# Designing a minibinder against a DSBA-like thioredoxin domain

The target was a DSBA-like thioredoxin domain-containing protein from Bacillota: MINIELFFDYACPYCYRGHKNLLNLLEYYPRIEITWRPCESHPYPETYFMHSDRAIQGMYYIQEHGGNLWKYHRLVYEACFDKNMDIASTDVLAGLAKQCGADHNAFKNCIEEDRYREQVLAGNRYAWGENRLDAVPSYRFGKHLLGSRDGLLVPVRELEDFFRKAAAVHQKDGPIQ

The starting binder had 75 residues: SPLDELYEFAQDDSASKNMVFAVISEAKKFGFRITREQLEELKRLVRERFSRSGGSDEAAMEAFFRIVEDMERSQ

Predicted complex (target, then binder):
């Protein structure tokens, strides 16, 4: 399996567009696995129309307790940008998580109690501090980085080239038996 | 300012509200400026394509993001 780290924010419209491109490309790269690296582009105390910290905590909840994570990503983006819903609302998020197979009330209570706050903050430090990203979405395979330094939007052709190069490096190293 | 006008315009359009607010927030954060022509084109795209329930027209979304890219490069 080829592991690509994907840095994203649910409140970023470029990340939503990138998610659609990603789904189309992964059909052609079945050996690619995504490590999700959520981060906040506008964390408190910055004023912003939509803070994504609770939506990100919901991602960590789904990872820990089970559920359809790919569906959770899609539903959160769609709620935010297609339906203009408040993805900072725990009621909204709990409803989406239920559609993904999570227990509505357990999910809601967990997010209201801020149980994944440290994971959110660690994700922010990893993206903006340790990796010194300028923007999301960004994609990393080993030492190779796509995004952040090339502008906010990552065109599908550049993402495809990135995936192709990652697959070629894996072939050179040979299959793991 | 033209970005403030776009913000006020977006408050009246439920289908595109969060998308426009997100773009305005990025533009303000990076100090991007838009021309009156770009403002009117963004308004037309929001009215025509982004106001429809069920999501944005892909062509209108592409045009919208292309204008945003032009703002970024011109700064």
């Amino acid at each position: 399996m080829i592991n690509i780290e994907l840095f994203f924010d649910y409140a970023c419209p470029y990340c939503y567009r990138g998610h659609k491109n990603l789904l189309n490309l992964l059909e052609y790269y079945p050996r690619i696995e995504i490590t999700w690296r959520p981060c906040e582009s506008h964390p408190y105390p910055e004023t912003y129309f939509m803070h994504s910290d609770r939506a990100i905590q919901g991602m960590y909840y789904i990872q820990e307790h089970g559920g359809n994570l790919w569906k959770y990503h899609r539903l959160v983006y769609e709620a935010c940008f297609d339906k203009n819903m408040d993805i900072a609302s725990t009621d909204v998020l709990a409803g989406l998580a239920k559609q993904c197979g999570a227990d509505h009330n357990a999910f809601k209570n967990c997010i209201e109690e801020d149980r994944y706050r440290e994971q959110v903050l660690a994700g922010n430090r990893y993206a903006w501090g340790e990796n010194r990203l300028d923007a999301v979405p960004s994609y990393r395979f080993g030492k190779h980085l796509l995004g952040s330094r090339d502008g906010l939007l990552v065109p599908v052709r550049e993402l495809e080239d990135f995936f192709r190069k990652a697959a070629a490096v894996h072939q050179k190293d040979g299959p793991i038996q | 300012s033209p970005l403030d006008e776009l913000y006020e315009f977006a408050q009246d359009d439920s289908a595109s509200k969060n998308m426009v607010f997100a773009v305005i927030s990025e533009a303000k954060k990076f100090g991007f400026r838009i021309t009156r022509e770009q403002l009117e084109e963004l308004k037309r795209l929001v009215r025509e394509r982004f106001s429809r329930s069920g999501g944005s027209d892909e062509a209108a979304m592409e045009a919208f993001f292309r204008i945003v890219e032009d703002m970024e490069r011109s700064q």

In the starting model, binder helix 2 lay against the target's Pro13, Tyr48, Phe49 and Phe81, with hydrogen bonds to the target's His42, Cys80, Asn84 and Met85. All structures and outcomes here came from computation, not from laboratory measurement. Each candidate was made from the best design so far, called the template.

## Helix 2 and the target's Cys80–Met85 stretch

The first candidate was N18D+E62D+V68T. Binder Asn18 had rested against target Phe49, Cys80 and Asn84 and hydrogen-bonded to the backbone of Cys80 and Met85, while Glu62 and Val68, in binder helix 4, had no stable contacts. Predicted affinity was far lower, and no reliable pose emerged. Aspartate lacks asparagine's amide donor, a plausible cause, though the other changes could have contributed.

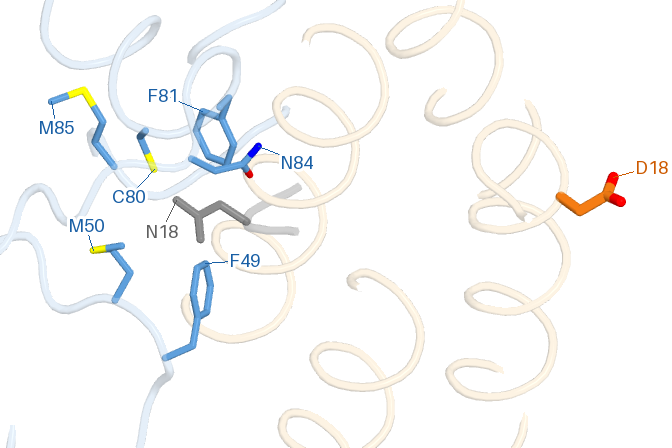
N18D overlaid on the template pose, with the old side chain gray, the new one orange, and target residues including Cys80, Asn84 and Met85 blue. Only one of the repeated predictions is pictured each time, with dashes for its possible hydrogen bonds; the text goes by what most predictions agree on, which may be fewer bonds.

M19T+K29R altered binder Met19, which touched target Pro13 and Phe81, and binder Lys29, which touched target His42. The pair was predicted to be harmless but no better, so the template stayed. Thr19 hydrogen-bonded to the target's Phe81 backbone and Arg29 met its Ser41 and His42, perhaps offsetting the lost methionine packing.

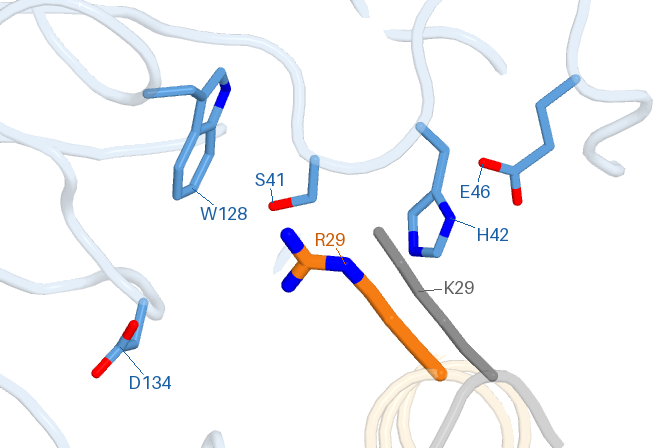
K29R beside target Ser41, His42 and Asp134.

N18R+F21M replaced binder Asn18 together with Phe21, both of which leaned on target Phe49. This candidate ranked far lower and could not be placed with confidence. Arginine was probably too long for asparagine's backbone bonds, although its effect was not separated from methionine's.

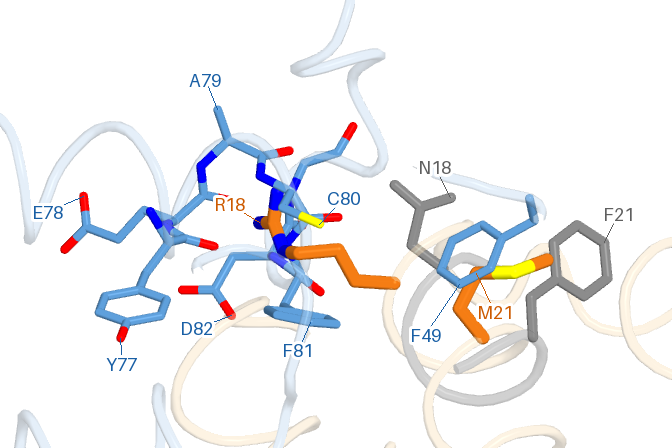
N18R+F21M overlaid on the template pose, near target Phe49, Cys80 and Phe81.

N18D alone changed only the binder amide that bonded to target Cys80 and Met85. It was predicted to impair binding severely, leaving no dependable pose, so this change sufficed without the helix 4 substitutions. Aspartate is nearly the same shape as asparagine, which suggested a chemical cause: a negative charge facing backbone carbonyls that need a donor.

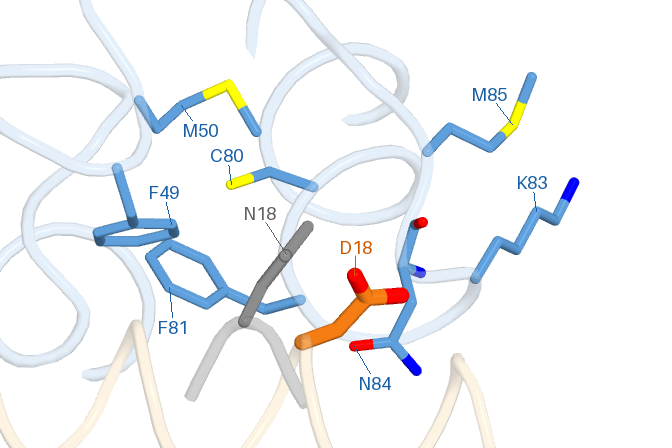
N18D overlaid on the template pose, among target Phe49, Cys80, Asn84 and Met85.

N18Q+E62F+E72P lengthened that same amide side chain and replaced two binder helix 4 glutamates without steady contacts. Predicted affinity fell sharply, and the pose was uncertain. Glutamine may have overshot the backbone partners, but proline could also have disrupted helix 4.

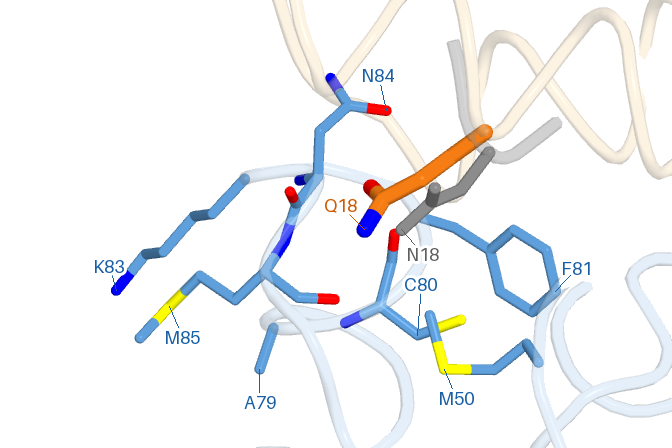
N18Q overlaid on the template pose, near target Cys80, Asn84 and Met85.

## The flanks of helix 2

V20L enlarged a binder helix 2 residue with no lasting target contact. It was predicted to improve binding and entered the template. Leu20 made no steady contact either, but binder Met61 and Val68 now touched target Tyr16 and Tyr14, respectively, and binder Glu69 formed a salt bridge with target Arg17. Leucine may have acted indirectly by adjusting how the binder's helices packed.

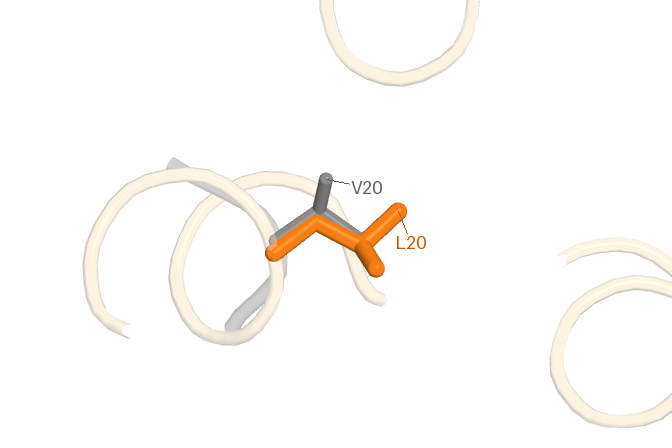
V20L, with no target residue near enough to draw.

F21L+F65Y changed two binder aromatics: Phe21, against target Phe49, and Phe65 in helix 4, against target Pro13, Tyr14 and Arg17. The candidate ranked about level and was not kept. Leu21 still reached Phe49, but the pose shifted, Tyr65 had no stable partner, and the contacts gained with V20L disappeared. New packing of binder Ala22 on target Phe81 and binder Val23 on target Pro13 may have compensated.

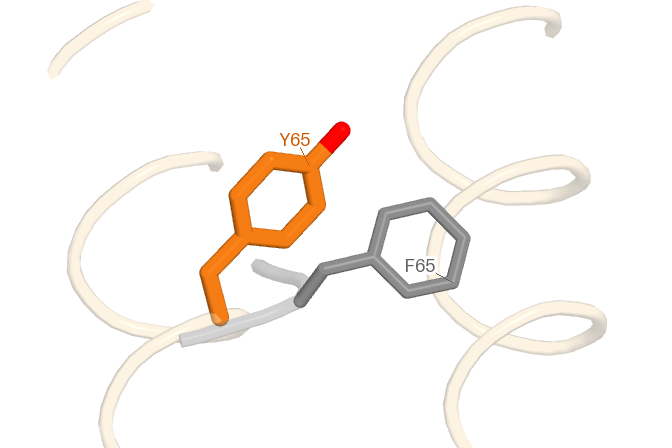
F65Y with the old binder overlaid on the new pose, and no target residue near enough to draw.

F32T put a small polar residue in a binder loop, where Phe32 had touched target Leu152. Predicted affinity was higher, and the change was carried forward. Thr32 made no steady contact, but the binder shifted: its Pro2 met Leu152, and its Glu5 gained a hydrogen bond to target Tyr14 and a salt bridge to target Arg17, which lost its bridge to binder Glu62. Removing the bulky ring probably allowed helix 1 to settle against the target.

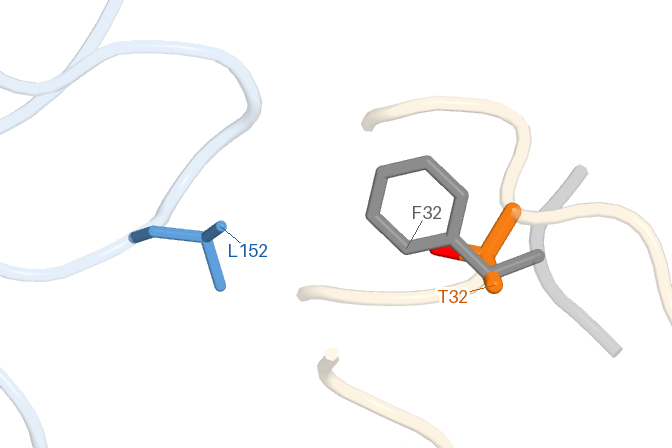
F32T beside target Leu152.

## The ends and middle of helix 2

Next came S16T+K17D+F30A. Binder Ser16, in the loop before helix 2, had bonded to the target's Phe81 backbone and, like binder Lys17, touched its Asn84; binder Phe30 had covered target Ala135, Asp150 and Gly151. The combination ranked higher and became the template. Thr16 kept the bond and added packing against target Phe81 and Asp82, Asp17 retained only a backbone bond to Asn84, and Ala30 touched only Asp150. Threonine's extra methyl group may have helped, but no change was tested alone.

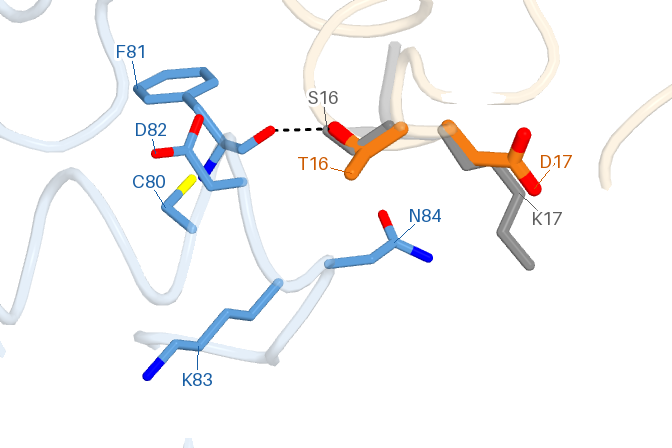
S16T+K17D beside target Phe81, Asp82 and Asn84.

T16N+A22I replaced that threonine, set against target Phe81, Asp82 and Asn84, and binder Ala22, which faced target Pro13 and Phe81. The pair was expected to hurt binding greatly, and no trustworthy pose remained. Branched isoleucine may have crowded a close approach of the helix, though losing threonine's fit could also have mattered.

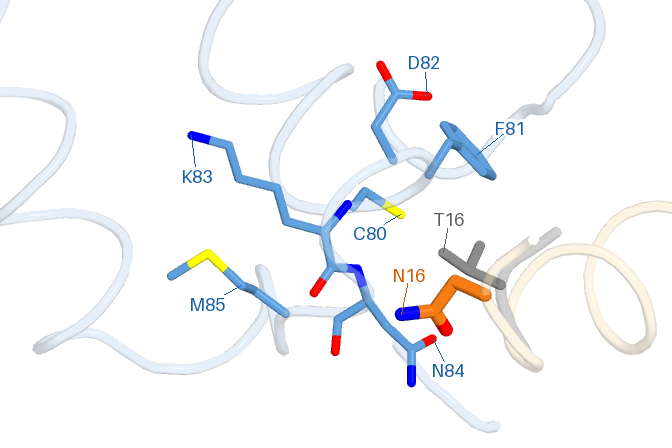
T16N overlaid on the template pose, near target Phe81, Asp82 and Asn84.

F21L+A30F changed binder Phe21, on target Phe49, and restored the ring at binder position 30, where alanine touched target Asp150. Together they were predicted to be helpful, and both were kept. Leu21 maintained the Phe49 contact, while Phe30 again spanned target Ala135, Asp150 and Gly151. That broader packing seemed the likelier source of the gain, although leucine's share was unknown.

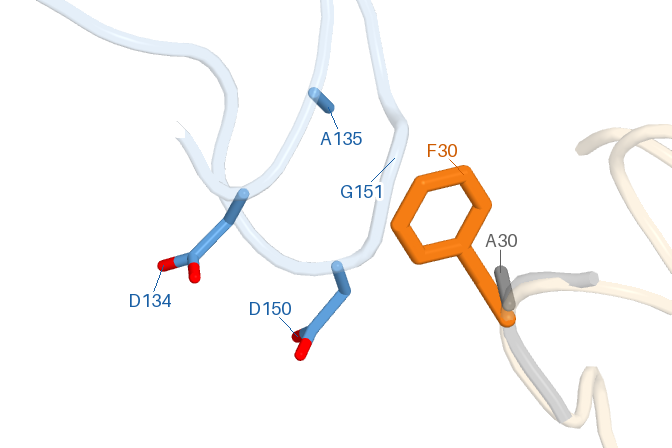
A30F beside target Ala135, Asp150 and Gly151.

## Contacts with target Arg17, Phe81 and Ser41

E5L+M19T+K29R altered the binder's Glu5, salt-bridged to target Arg17, its Met19, against target Phe81, and its Lys29, bonded to the target's Ser41 backbone. The candidate ranked lower and was dropped. Leu5 touched target Tyr14, while Thr19 bonded to the target backbone at Phe81 and Arg29 did so at Ser41 and Asp134. Because M19T+K29R had been neutral, albeit on an earlier template, the lost salt bridge was the leading suspect.

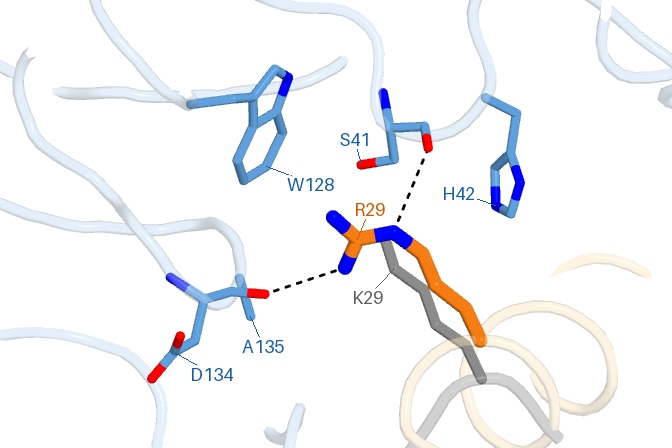
K29R near target Ser41, His42, Asp134 and Ala135.

M19T+A22G+R49N changed binder Met19, on target Phe81, binder Ala22, nestled among target Pro13, Phe49 and Phe81, and Arg49 of binder helix 3, which had no stable contact. The set was predicted to be harmful and was not adopted. Thr19 again bonded to the Phe81 backbone and Asn49 found no partner, while Gly22 only grazed target Pro13, Tyr48 and Phe49. Glycine probably cost both packing and helix stability, though it was not isolated.

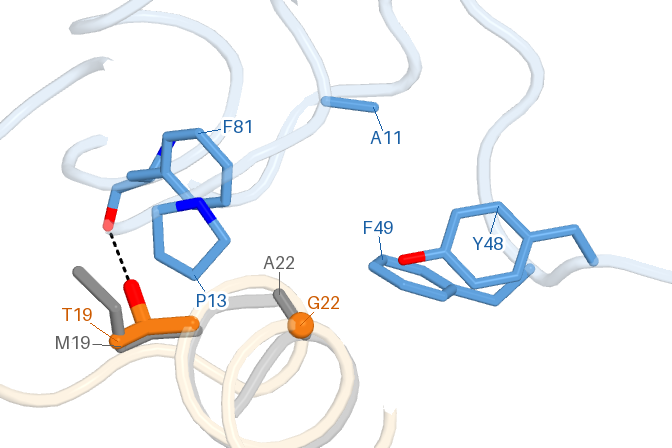
A22G+M19T near target Pro13, Tyr48, Phe49 and Phe81.

K29R alone exchanged the binder lysine bonded to the target's Ser41 backbone. Predicted affinity was essentially unchanged, and the template kept lysine. Arg29 touched and hydrogen-bonded to Ser41, suggesting that either long, basic side chain could serve.

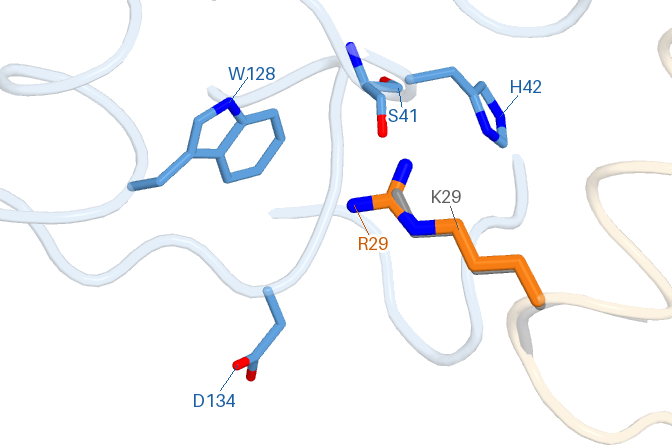
K29R near target Ser41, His42, Trp128 and Asp134.

M19E+A22K+F30M introduced charges at binder Met19 and Ala22, which shared target Phe81, and replaced the binder ring lying on target Ala135, Asp150 and Gly151. The candidate ranked far lower, with no reliable placement. Burying charges against a nonpolar patch was a likely cause, but lysine's bulk or the missing ring could have contributed.

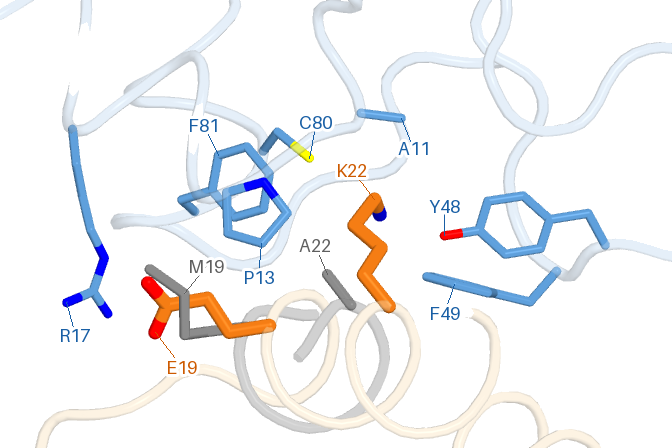
A22K+M19E overlaid on the template pose, near target Pro13, Phe49 and Phe81.

## The whole interface

The best design carried S16T+K17D+V20L+F21L+F32T and ranked far above the start, with a confidently predicted interface: SPLDELYEFAQDDSATDNMLLAVISEAKKFGTRITREQLEELKRLVRERFSRSGGSDEAAMEAFFRIVEDMERSQ

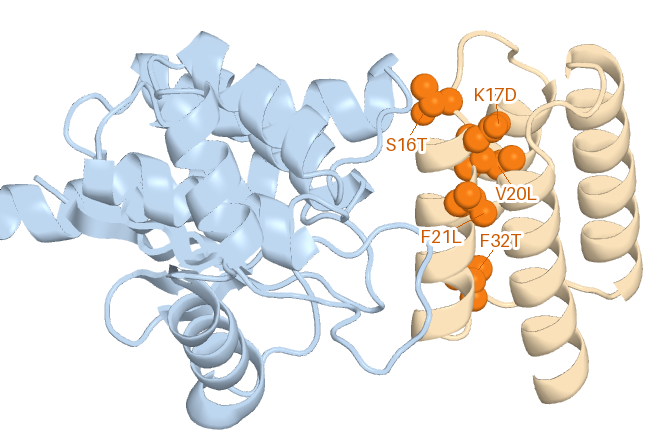
The final complex, with the target pale blue, the binder pale orange and side chains differing from the start as orange spheres.

The predictions favored a binder helix anchored by Asn18, whose short, neutral amide bonded to the target backbone at Cys80 and Met85. Nearby, they favored small Ala22 against target Pro13, Phe49 and Phe81, with nonpolar leucine or phenylalanine at binder position 21 and a hydroxyl side chain at 16. At the helix's other end, the best binder placed aromatic Phe30 over target Ala135, Asp150 and Gly151, and either lysine or arginine at binder position 29 suited target Ser41. Binder Leu20 and Thr32 appeared to help indirectly, and acidic Glu5 complemented target Arg17.

The predictions argued most clearly against aspartate at binder position 18. With less certainty, because the changes came in groups, they also disfavored longer residues there, glycine or bulky residues at 22, and loss of the acid at 5.